User: The target is ribonuclease VapC from Actinomycetes.

Target sequence: MILLDTNVLIDYDLYRFDADVAYGASLLSRAELEFGIRAARTPEAIADRVQTLNRLDERFDWLPFDLESTRSYGIVASGARASGARLRGNDALIAAQAHRHGAAVMTANPDDFRPFDHLVRIVAPVAR

Starting minibinder sequence: NKESKESKLSKEDKEELMDEVRSMFLLQFAQLIEEAKQGNKNTEEQKDKLFKEMEKKMEEIEKL

Modelled complex:
């Protein structure tokens, strides 16, 4: 399975996906999308972000941050902090879910996940 | 307009604190989404309040 980061989900239609690969999405990414709707400053942005969320709701069963994810969080966050890296909290939570599920993370910004790349495989999306 | 009231937190320290706070609110927000699936009808008001609380916290951190 490959777990899609929020930035890939937002631009889902810009990327090419392999039909033989299982792709997942985090409930935390859904929460970020809802934050984005509430932060929007124009009616057009609100409408666009609501449409995006509705389309993604049709494609994904959002993976919860379950009890096993909390154990994986301790592992990936400790490893990143021991290396001296600054943690981006959202990225650490996504990395924890990927670790919990034995998944890679697909992200448009692989550098954000470098602190975790010794425990979680990080891949970039491919443009259409 | 007084630079003598300088914060002791670096820009990087503020960003890290803001990321930690955002993550805490995201986890709480995800819990509200799960409660909505279980039929709790008041979760949208709770989500709005939680988002506003997060924004207020972020503003407070920026002022440190």
């Amino acid at each position: 399975m490959i777990l899609l980061d929020t930035n890939v989900l937002i631009d889902y239609d810009l990327y090419r996906f392999d039909a033989d690969v299982a792709y997942g999405a985090s409930l935390l990414s859904r929460a970020e999308l809802e934050f984005g709707i509430r932060a929007a400053r124009t009616p057009e942005a609100i409408a666009d972000r609501v449409q995006t969320l509705n389309r993604l709701d049709e494609r994904f069963d959002w993976l919860p941050f379950d009890l096993e994810s909390t154990r994986s969080y301790g592992i990936v966050a400790s490893g990143a902090r021991a290396s001296g890296a600054r943690l981006r909290g959202n990225d650490a939570l996504i990395a924890a879910q990927a670790h919990r599920h034995g998944a890679a993370v697909m992200t448009a910004n692989p550098d954000d996940f470098r602190p975790f790349d010794h425990l979680v495989r990080i891949v970039a999306p491919v443009a259409r | 307009n007084k630079e003598s009231k300088e914060s002791k937190l670096s820009k990087e320290d503020k960003e890290e604190l803001m990321d930690e706070v955002r993550s805490m609110f995201l986890l709480q927000f995800a819990q509200l989404i799960e409660e909505a699936k279980q039929g709790n009808k008041n979760t949208e008001e709770q989500k709005d309040k939680l988002f506003k609380e997060m924004e207020k916290k972020m503003e407070e951190i920026e002022k440190l």

All structures and binding outcomes here are computational predictions, and none has been measured.

What happens in the first step, with the binder replacements D19E and F25M?

Advisor: Predicted affinity falls. Both positions lie in the binder's first helix and only graze the target before and after, 19 near its Arg88 and Gly89, and 25 near its Phe35. Binder Arg22 also stops resting against that phenylalanine. Neither replacement can be singled out, and neither is kept.

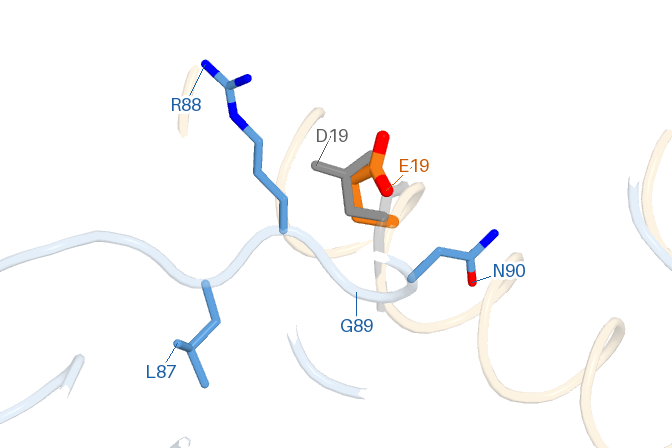
D19E beside target Leu87, Arg88, Gly89 and Asn90, with the old side chain gray, the new one orange and target residues blue. Each close-up shows one of several predicted models, with close polar atoms joined by dashes; a bond that most other predictions lack is treated as absent in the text.

User: What about I33M, further along that helix?

Advisor: It is predicted to bind worse than the start. Methionine keeps isoleucine's contacts with target Leu27 and Ala31 and adds Arg30, but binder Lys47 now sits near the similarly charged target Arg38. That repulsion, or methionine's greater flexibility, may outweigh the added contact.

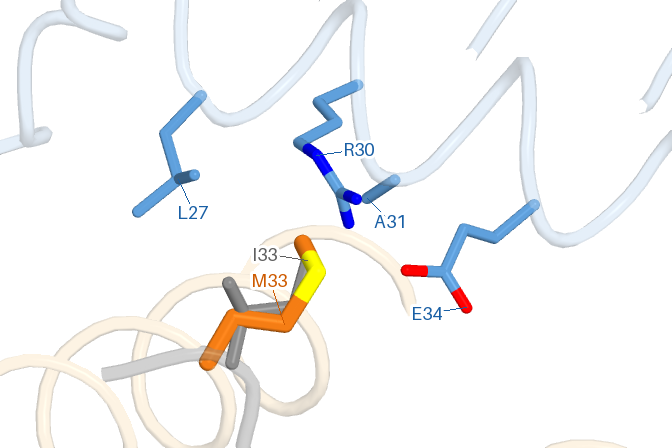
I33M with target Leu27, Arg30, Ala31 and Glu34.

User: How do E12L and L26P fare together?

Advisor: The modelled interface deteriorates sharply, leaving no reliable binding pose. Binder Glu12 only brushes target Arg86, whereas Leu26 nestles among the target's Ala31, Glu32, Phe35 and Asn90. Proline probably disrupts the first helix at this central spot, though the pair is not separated.

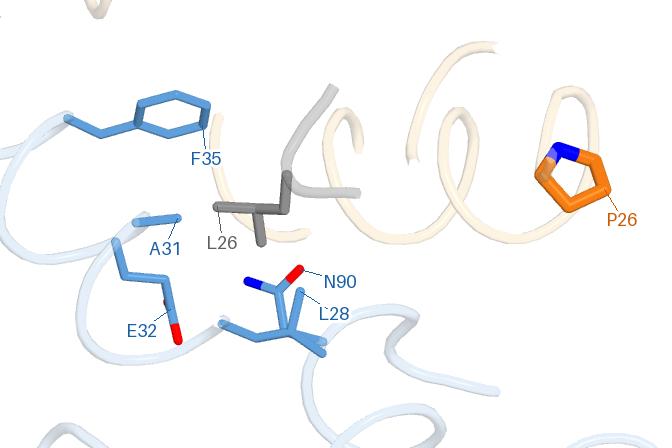
L26P laid onto the earlier design's pose, with target Leu28, Ala31, Glu32, Phe35 and Asn90.

User: And E44Q, in the second helix?

Advisor: Predicted affinity falls. Binder Glu44 forms a salt bridge with target Arg38, which neutral glutamine hardly reaches, and binder Lys47 loses its packing against target Glu34. The bridge seems worth more than relief from the repulsion between the two glutamates.

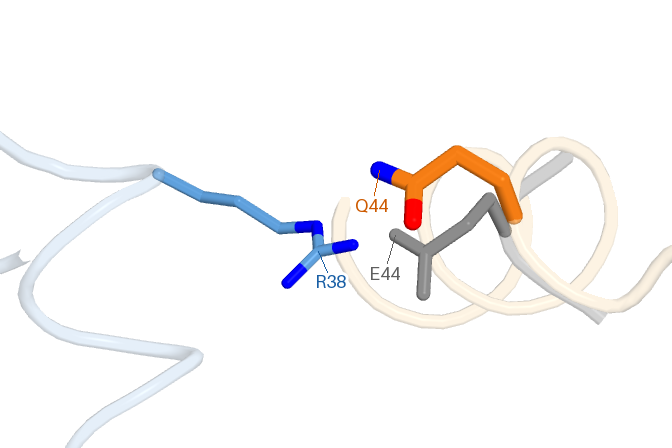
E44Q beside target Arg38.

User: What comes of E20Y with S23T?

Advisor: Predicted affinity is about level, so the start remains the best design so far. Tyr20 loses glutamate's faint contact with target Arg81. Binder Ser23 hydrogen-bonds to the target loop at Gly89 and Asn90; threonine keeps the bond to Asn90's backbone and adds packing against target Leu93. Binder Asp19 picks up a bond to Gly89, while binder Leu27 leaves target Phe65. The gains and losses may cancel.

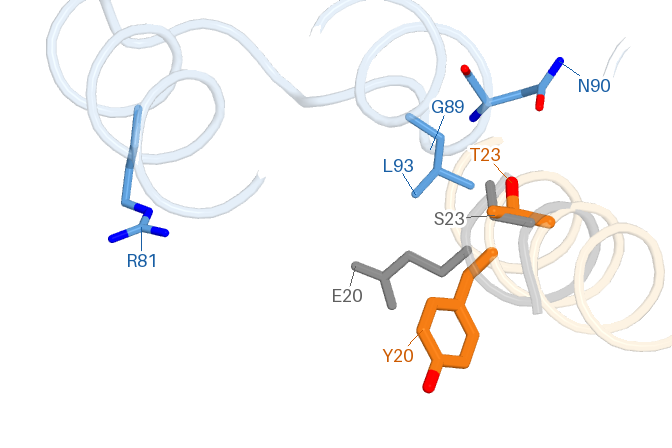
S23T and E20Y with target Arg81, Gly89, Asn90 and Leu93.

User: What do F29V and I33R do?

Advisor: The design is predicted to bind far worse and cannot be placed with confidence. Binder Phe29 and Ile33 normally cover a target helix, together touching its Leu27, Ala31, Glu34, Phe35 and Arg38. Shrinking one and charging the other plausibly spoils this largely nonpolar packing.

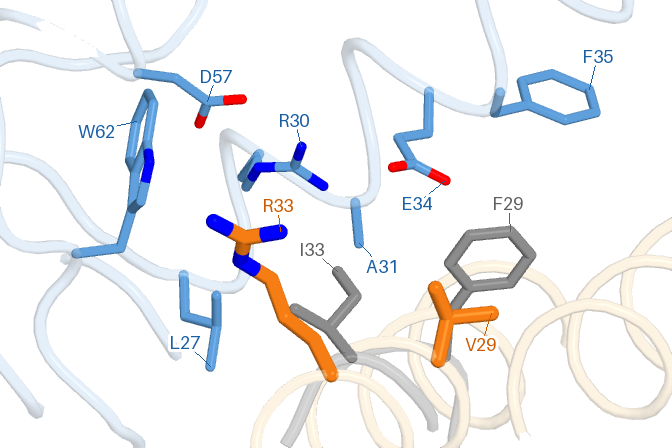
I33R and F29V with target residues including Leu27, Arg30, Ala31, Glu34 and Phe35.

User: How does F51D turn out?

Advisor: Predicted affinity falls steeply, and no dependable pose emerges. From the second helix, binder Phe51 lies against target Phe35, Arg38 and Ala39. A short, charged aspartate is probably a poor substitute for that broad hydrophobic ring, even with an arginine nearby.

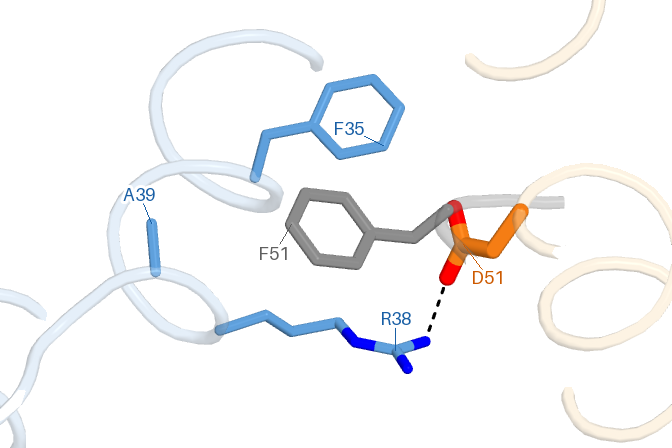
F51D with target Phe35, Arg38 and Ala39.

User: Suppose the step combines R22T and E44W?

Advisor: The modelled interface deteriorates greatly, and the binder's position becomes uncertain. The pair removes the charges behind the salt bridges from binder Arg22 to target Glu32 and from binder Glu44 to target Arg38. Either loss could contribute, as could tryptophan's bulk.

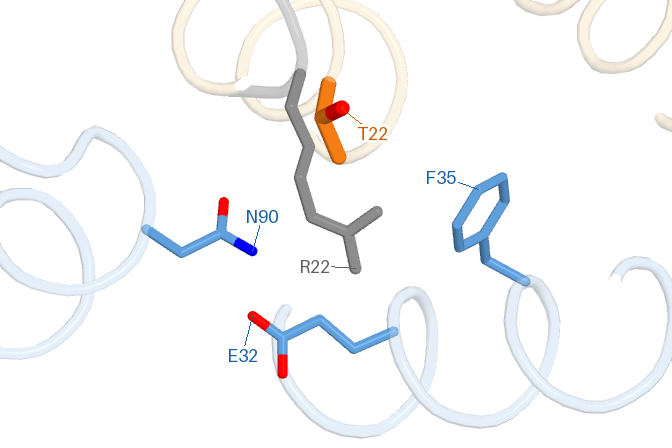
R22T with target Glu32, Phe35 and Asn90.

User: And E44Y together with F51M?

Advisor: This variant is predicted to bind much worse, with no trustworthy pose. Both original residues engage target Arg38. Tyrosine cannot replace Glu44's charge, and methionine lacks Phe51's flat ring, so the second helix may lose its hold in both ways.

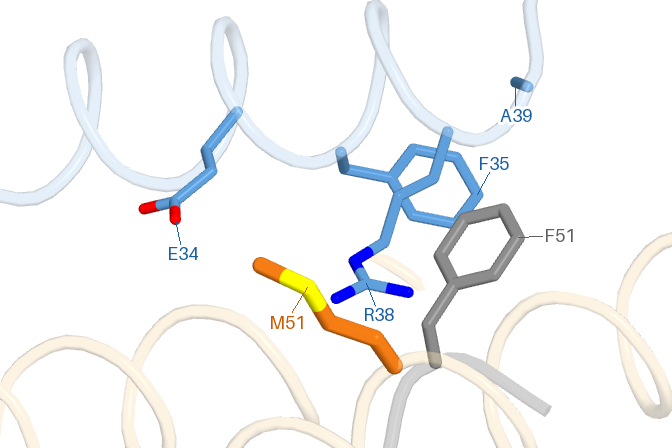
F51M with target Glu34, Phe35, Arg38 and Ala39.

User: What about S10D, in a binder loop?

Advisor: Predicted affinity is essentially unchanged. Neither serine nor aspartate contacts the target consistently. A salt bridge appears between binder Glu12 and target Arg86 without evident benefit, and the replacement is not kept.

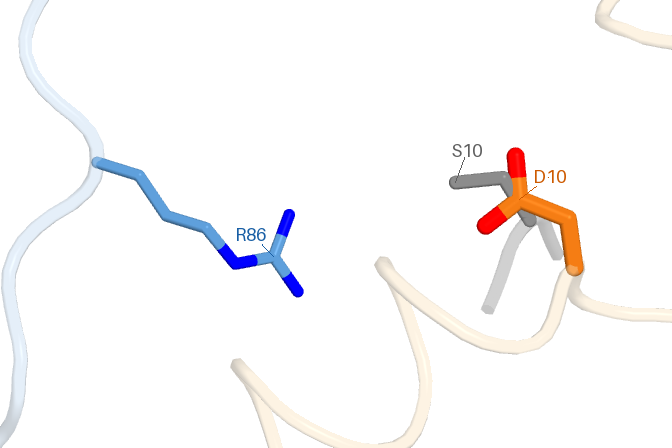
S10D with target Arg86.

User: What is the effect of D48L?

Advisor: The modelled interface deteriorates markedly. Binder Asp48, in the second helix, forms a salt bridge with target Arg38, whereas leucine finds no lasting partner. Packing also disappears between binder Arg22 and target Phe35, and between binder Lys47 and target Glu34. Together with E44Q, this suggests that Arg38 favors having both acidic partners.

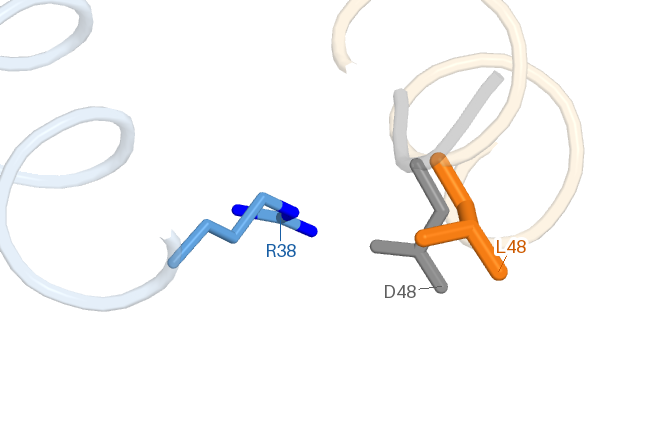
D48L beside target Arg38.

User: How does S23N do?

Advisor: Predicted affinity rises greatly, making this the best design so far. Like serine, Asn23 hydrogen-bonds to the backbone of target Gly89, but it trades the bonds to target Asn90 for packing against Asn90 and Leu93. Binder Asp19 now bonds to and rests against Gly89, and binder Glu15 gains a salt bridge with target Arg88, although binder Leu27 loses touch with Leu93. The longer amide may seat the first helix better along this target loop.

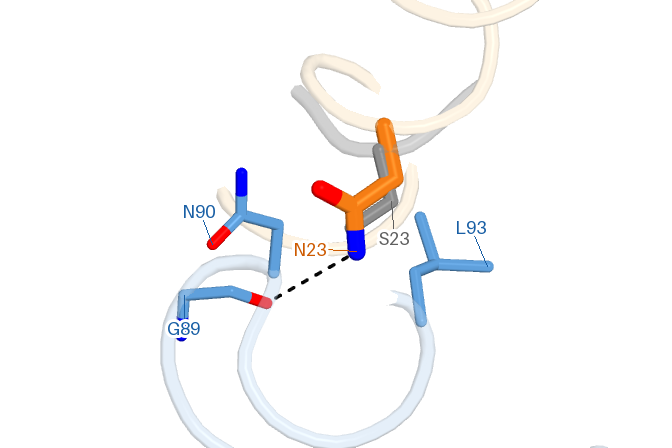
S23N with target Gly89, Asn90 and Leu93.

User: With Asn23 carried forward, what do E20D and E44D do?

Advisor: The design is predicted to bind worse. Both replacements keep the charge but shorten the side chain. Asp20 loses a marginal contact with target Arg81, and Asp44 only skims target Arg38 where glutamate forms a salt bridge. Reach may therefore matter alongside charge.

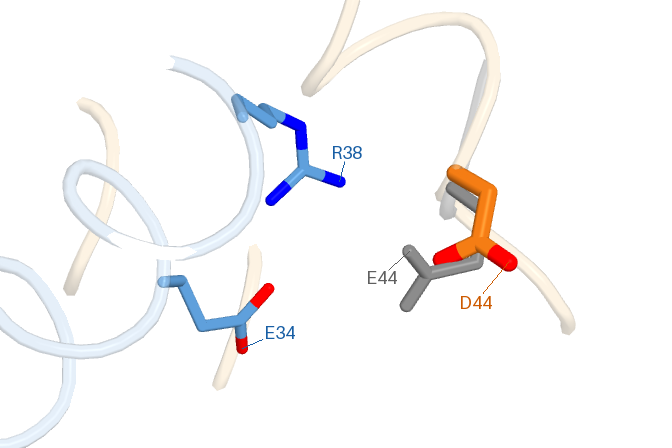
E44D with target Glu34 and Arg38.

User: What follows from R22E?

Advisor: Predicted affinity falls a long way. Binder Arg22 pairs with target Glu32 and leans on target Phe35; glutamate does neither and puts a negative charge beside Glu32. The binder's Asp13, Glu15 and Asp19 also lose salt bridges to target Arg86 or Arg88, so the repulsion may unsettle the first helix more widely.

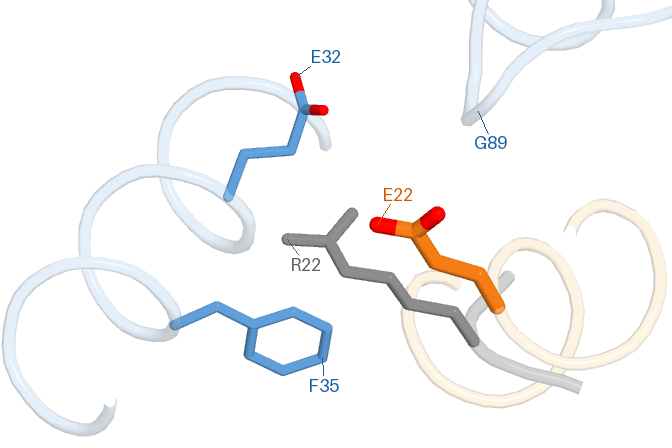
R22E with target Glu32, Phe35 and Gly89.

User: And D19T plus N23Y?

Advisor: The modelled interface deteriorates substantially. Thr19 gives up aspartate's salt bridge to target Arg88, and neither new residue hydrogen-bonds to the backbone of target Gly89. Binder Glu15 loses its bridge to Arg88 too. Tyr23 does lie against target Gly89 and Leu93, but that apparently cannot replace the polar network.

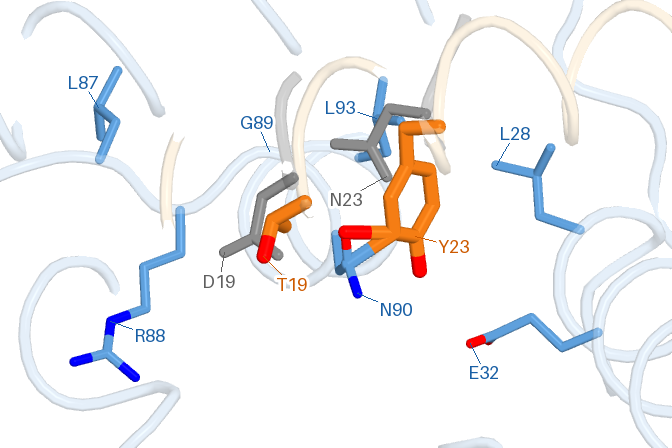
N23Y and D19T with target residues including Arg88, Gly89, Asn90 and Leu93.

User: What happens with F29M and Q38K?

Advisor: The pair is predicted to bind better, and both replacements join the best design so far. Met29 retains phenylalanine's contacts with target Ala31, Glu34 and Phe35 but releases Arg38. Binder Phe25 now settles against Phe35 as binder Arg22 leaves it, and binder Ile33 reaches Glu34. Flexible methionine may let its neighbors fit more closely. Binder position 38 has no stable target contact either way, but its contribution cannot be excluded.

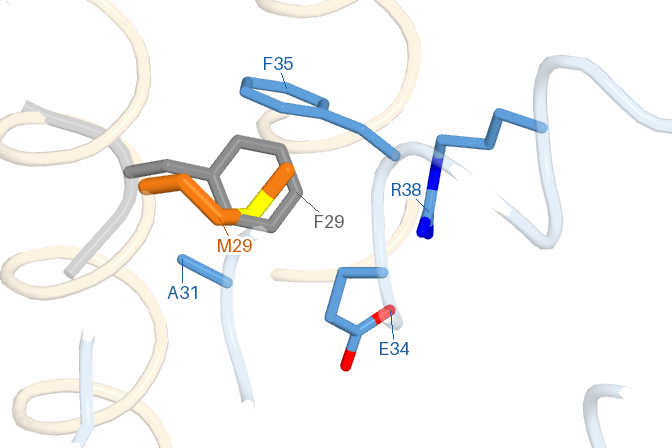
F29M with target Ala31, Glu34, Phe35 and Arg38.

User: On that design, how does R22Y fare?

Advisor: Predicted affinity holds about steady, so arginine stays. In this design, binder Arg22 has no persistent target contact. Tyrosine hydrogen-bonds to target Glu32 and touches target Phe35, but binder Leu26 and Met29 lose Phe35, and binder Leu27 loses target Leu28. It seems to exchange one set of contacts for another.

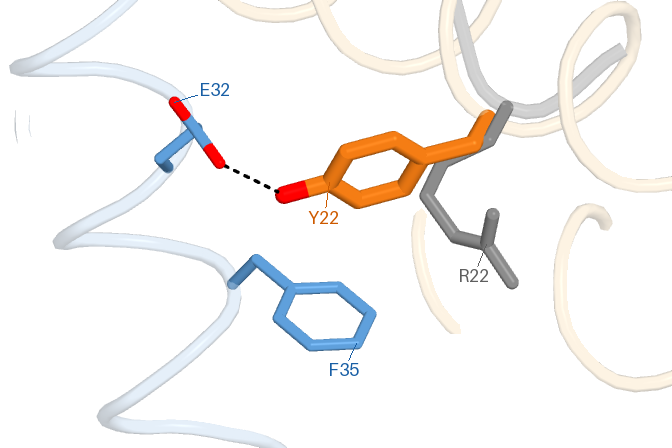
R22Y with target Glu32 and Phe35.

User: What about K47Y?

Advisor: It is predicted to bind far worse, without a credible pose. Binder Lys47, in the second helix, lies along target Glu34 and Arg38 and forms a salt bridge with Glu34. Tyrosine removes that charge, and its ring may fit poorly where the slender lysine runs.

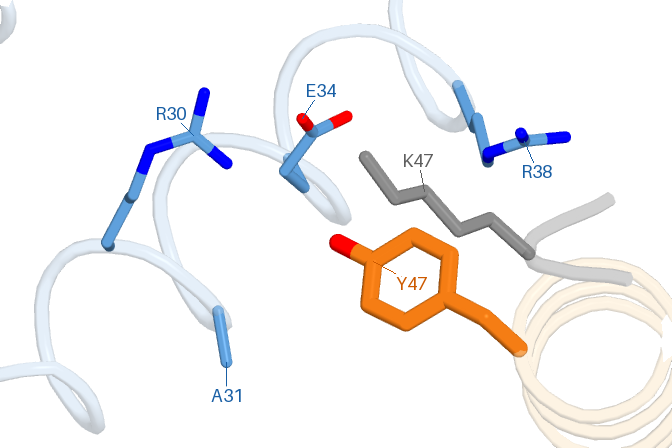
K47Y with target Arg30, Ala31, Glu34 and Arg38.

User: And F25S?

Advisor: Predicted affinity falls heavily, and the binder has no well-defined placement. Binder Phe25 rests against target Phe35 in the best design so far. Small, polar serine probably cannot supply that packing and may also destabilize the first helix.

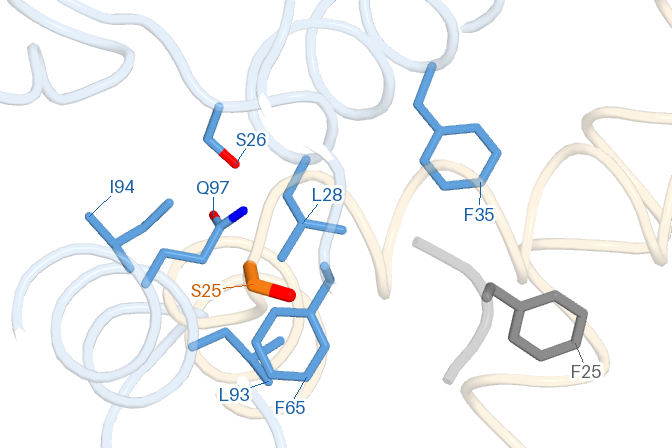
F25S laid onto the earlier design's pose, with target residues including Leu28, Phe35, Phe65 and Leu93.

User: Which design is best overall, and what does this target want from a binder?

Advisor: The best carries S23N, F29M and Q38K. It is predicted to bind far better than the start, with a confidently modelled interface.

Final sequence: NKESKESKLSKEDKEELMDEVRNMFLLQMAQLIEEAKKGNKNTEEQKDKLFKEMEKKMEEIEKL

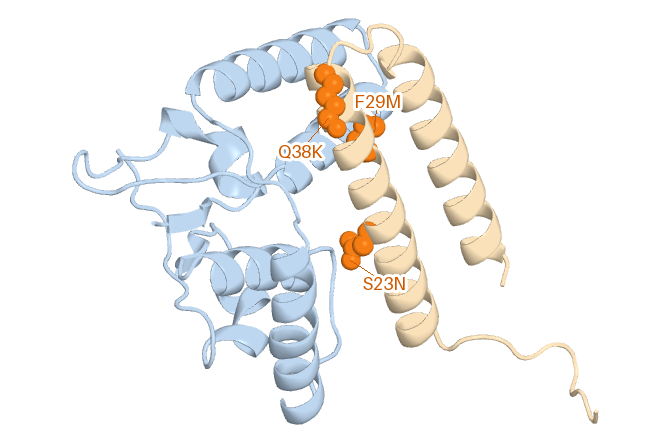
The whole final complex, with the target pale blue, the binder pale orange and side chains that differ from the start as orange spheres.

The predictions favor a hydrophobic face against the target helix bearing Leu27, Ala31 and Phe35. The binder supplies it through Phe25, Leu26, Leu27, Met29, Ala30 and Ile33 in its first helix, and Phe51 and Met54 in its second.

Around that face, they favor matched polar groups. Binder Asn23, the clearest single gain, joins Asp19 in hydrogen-bonding to the backbone of target Gly89. Binder Asp13 and Glu16 pair with target Arg86, binder Glu44 and Asp48 with target Arg38, and binder Lys47 with target Glu34. Binder position 22 accepts arginine or tyrosine.

The predictions disfavor a negative charge at binder position 22, removing the charge at 44, 47 or 48, small polar or charged residues at 25 or 51, and methionine at 33. Proline at 26, tyrosine at 23, arginine at 33 and a shorter acid at 44 also look unfavorable, though each appears only alongside another replacement.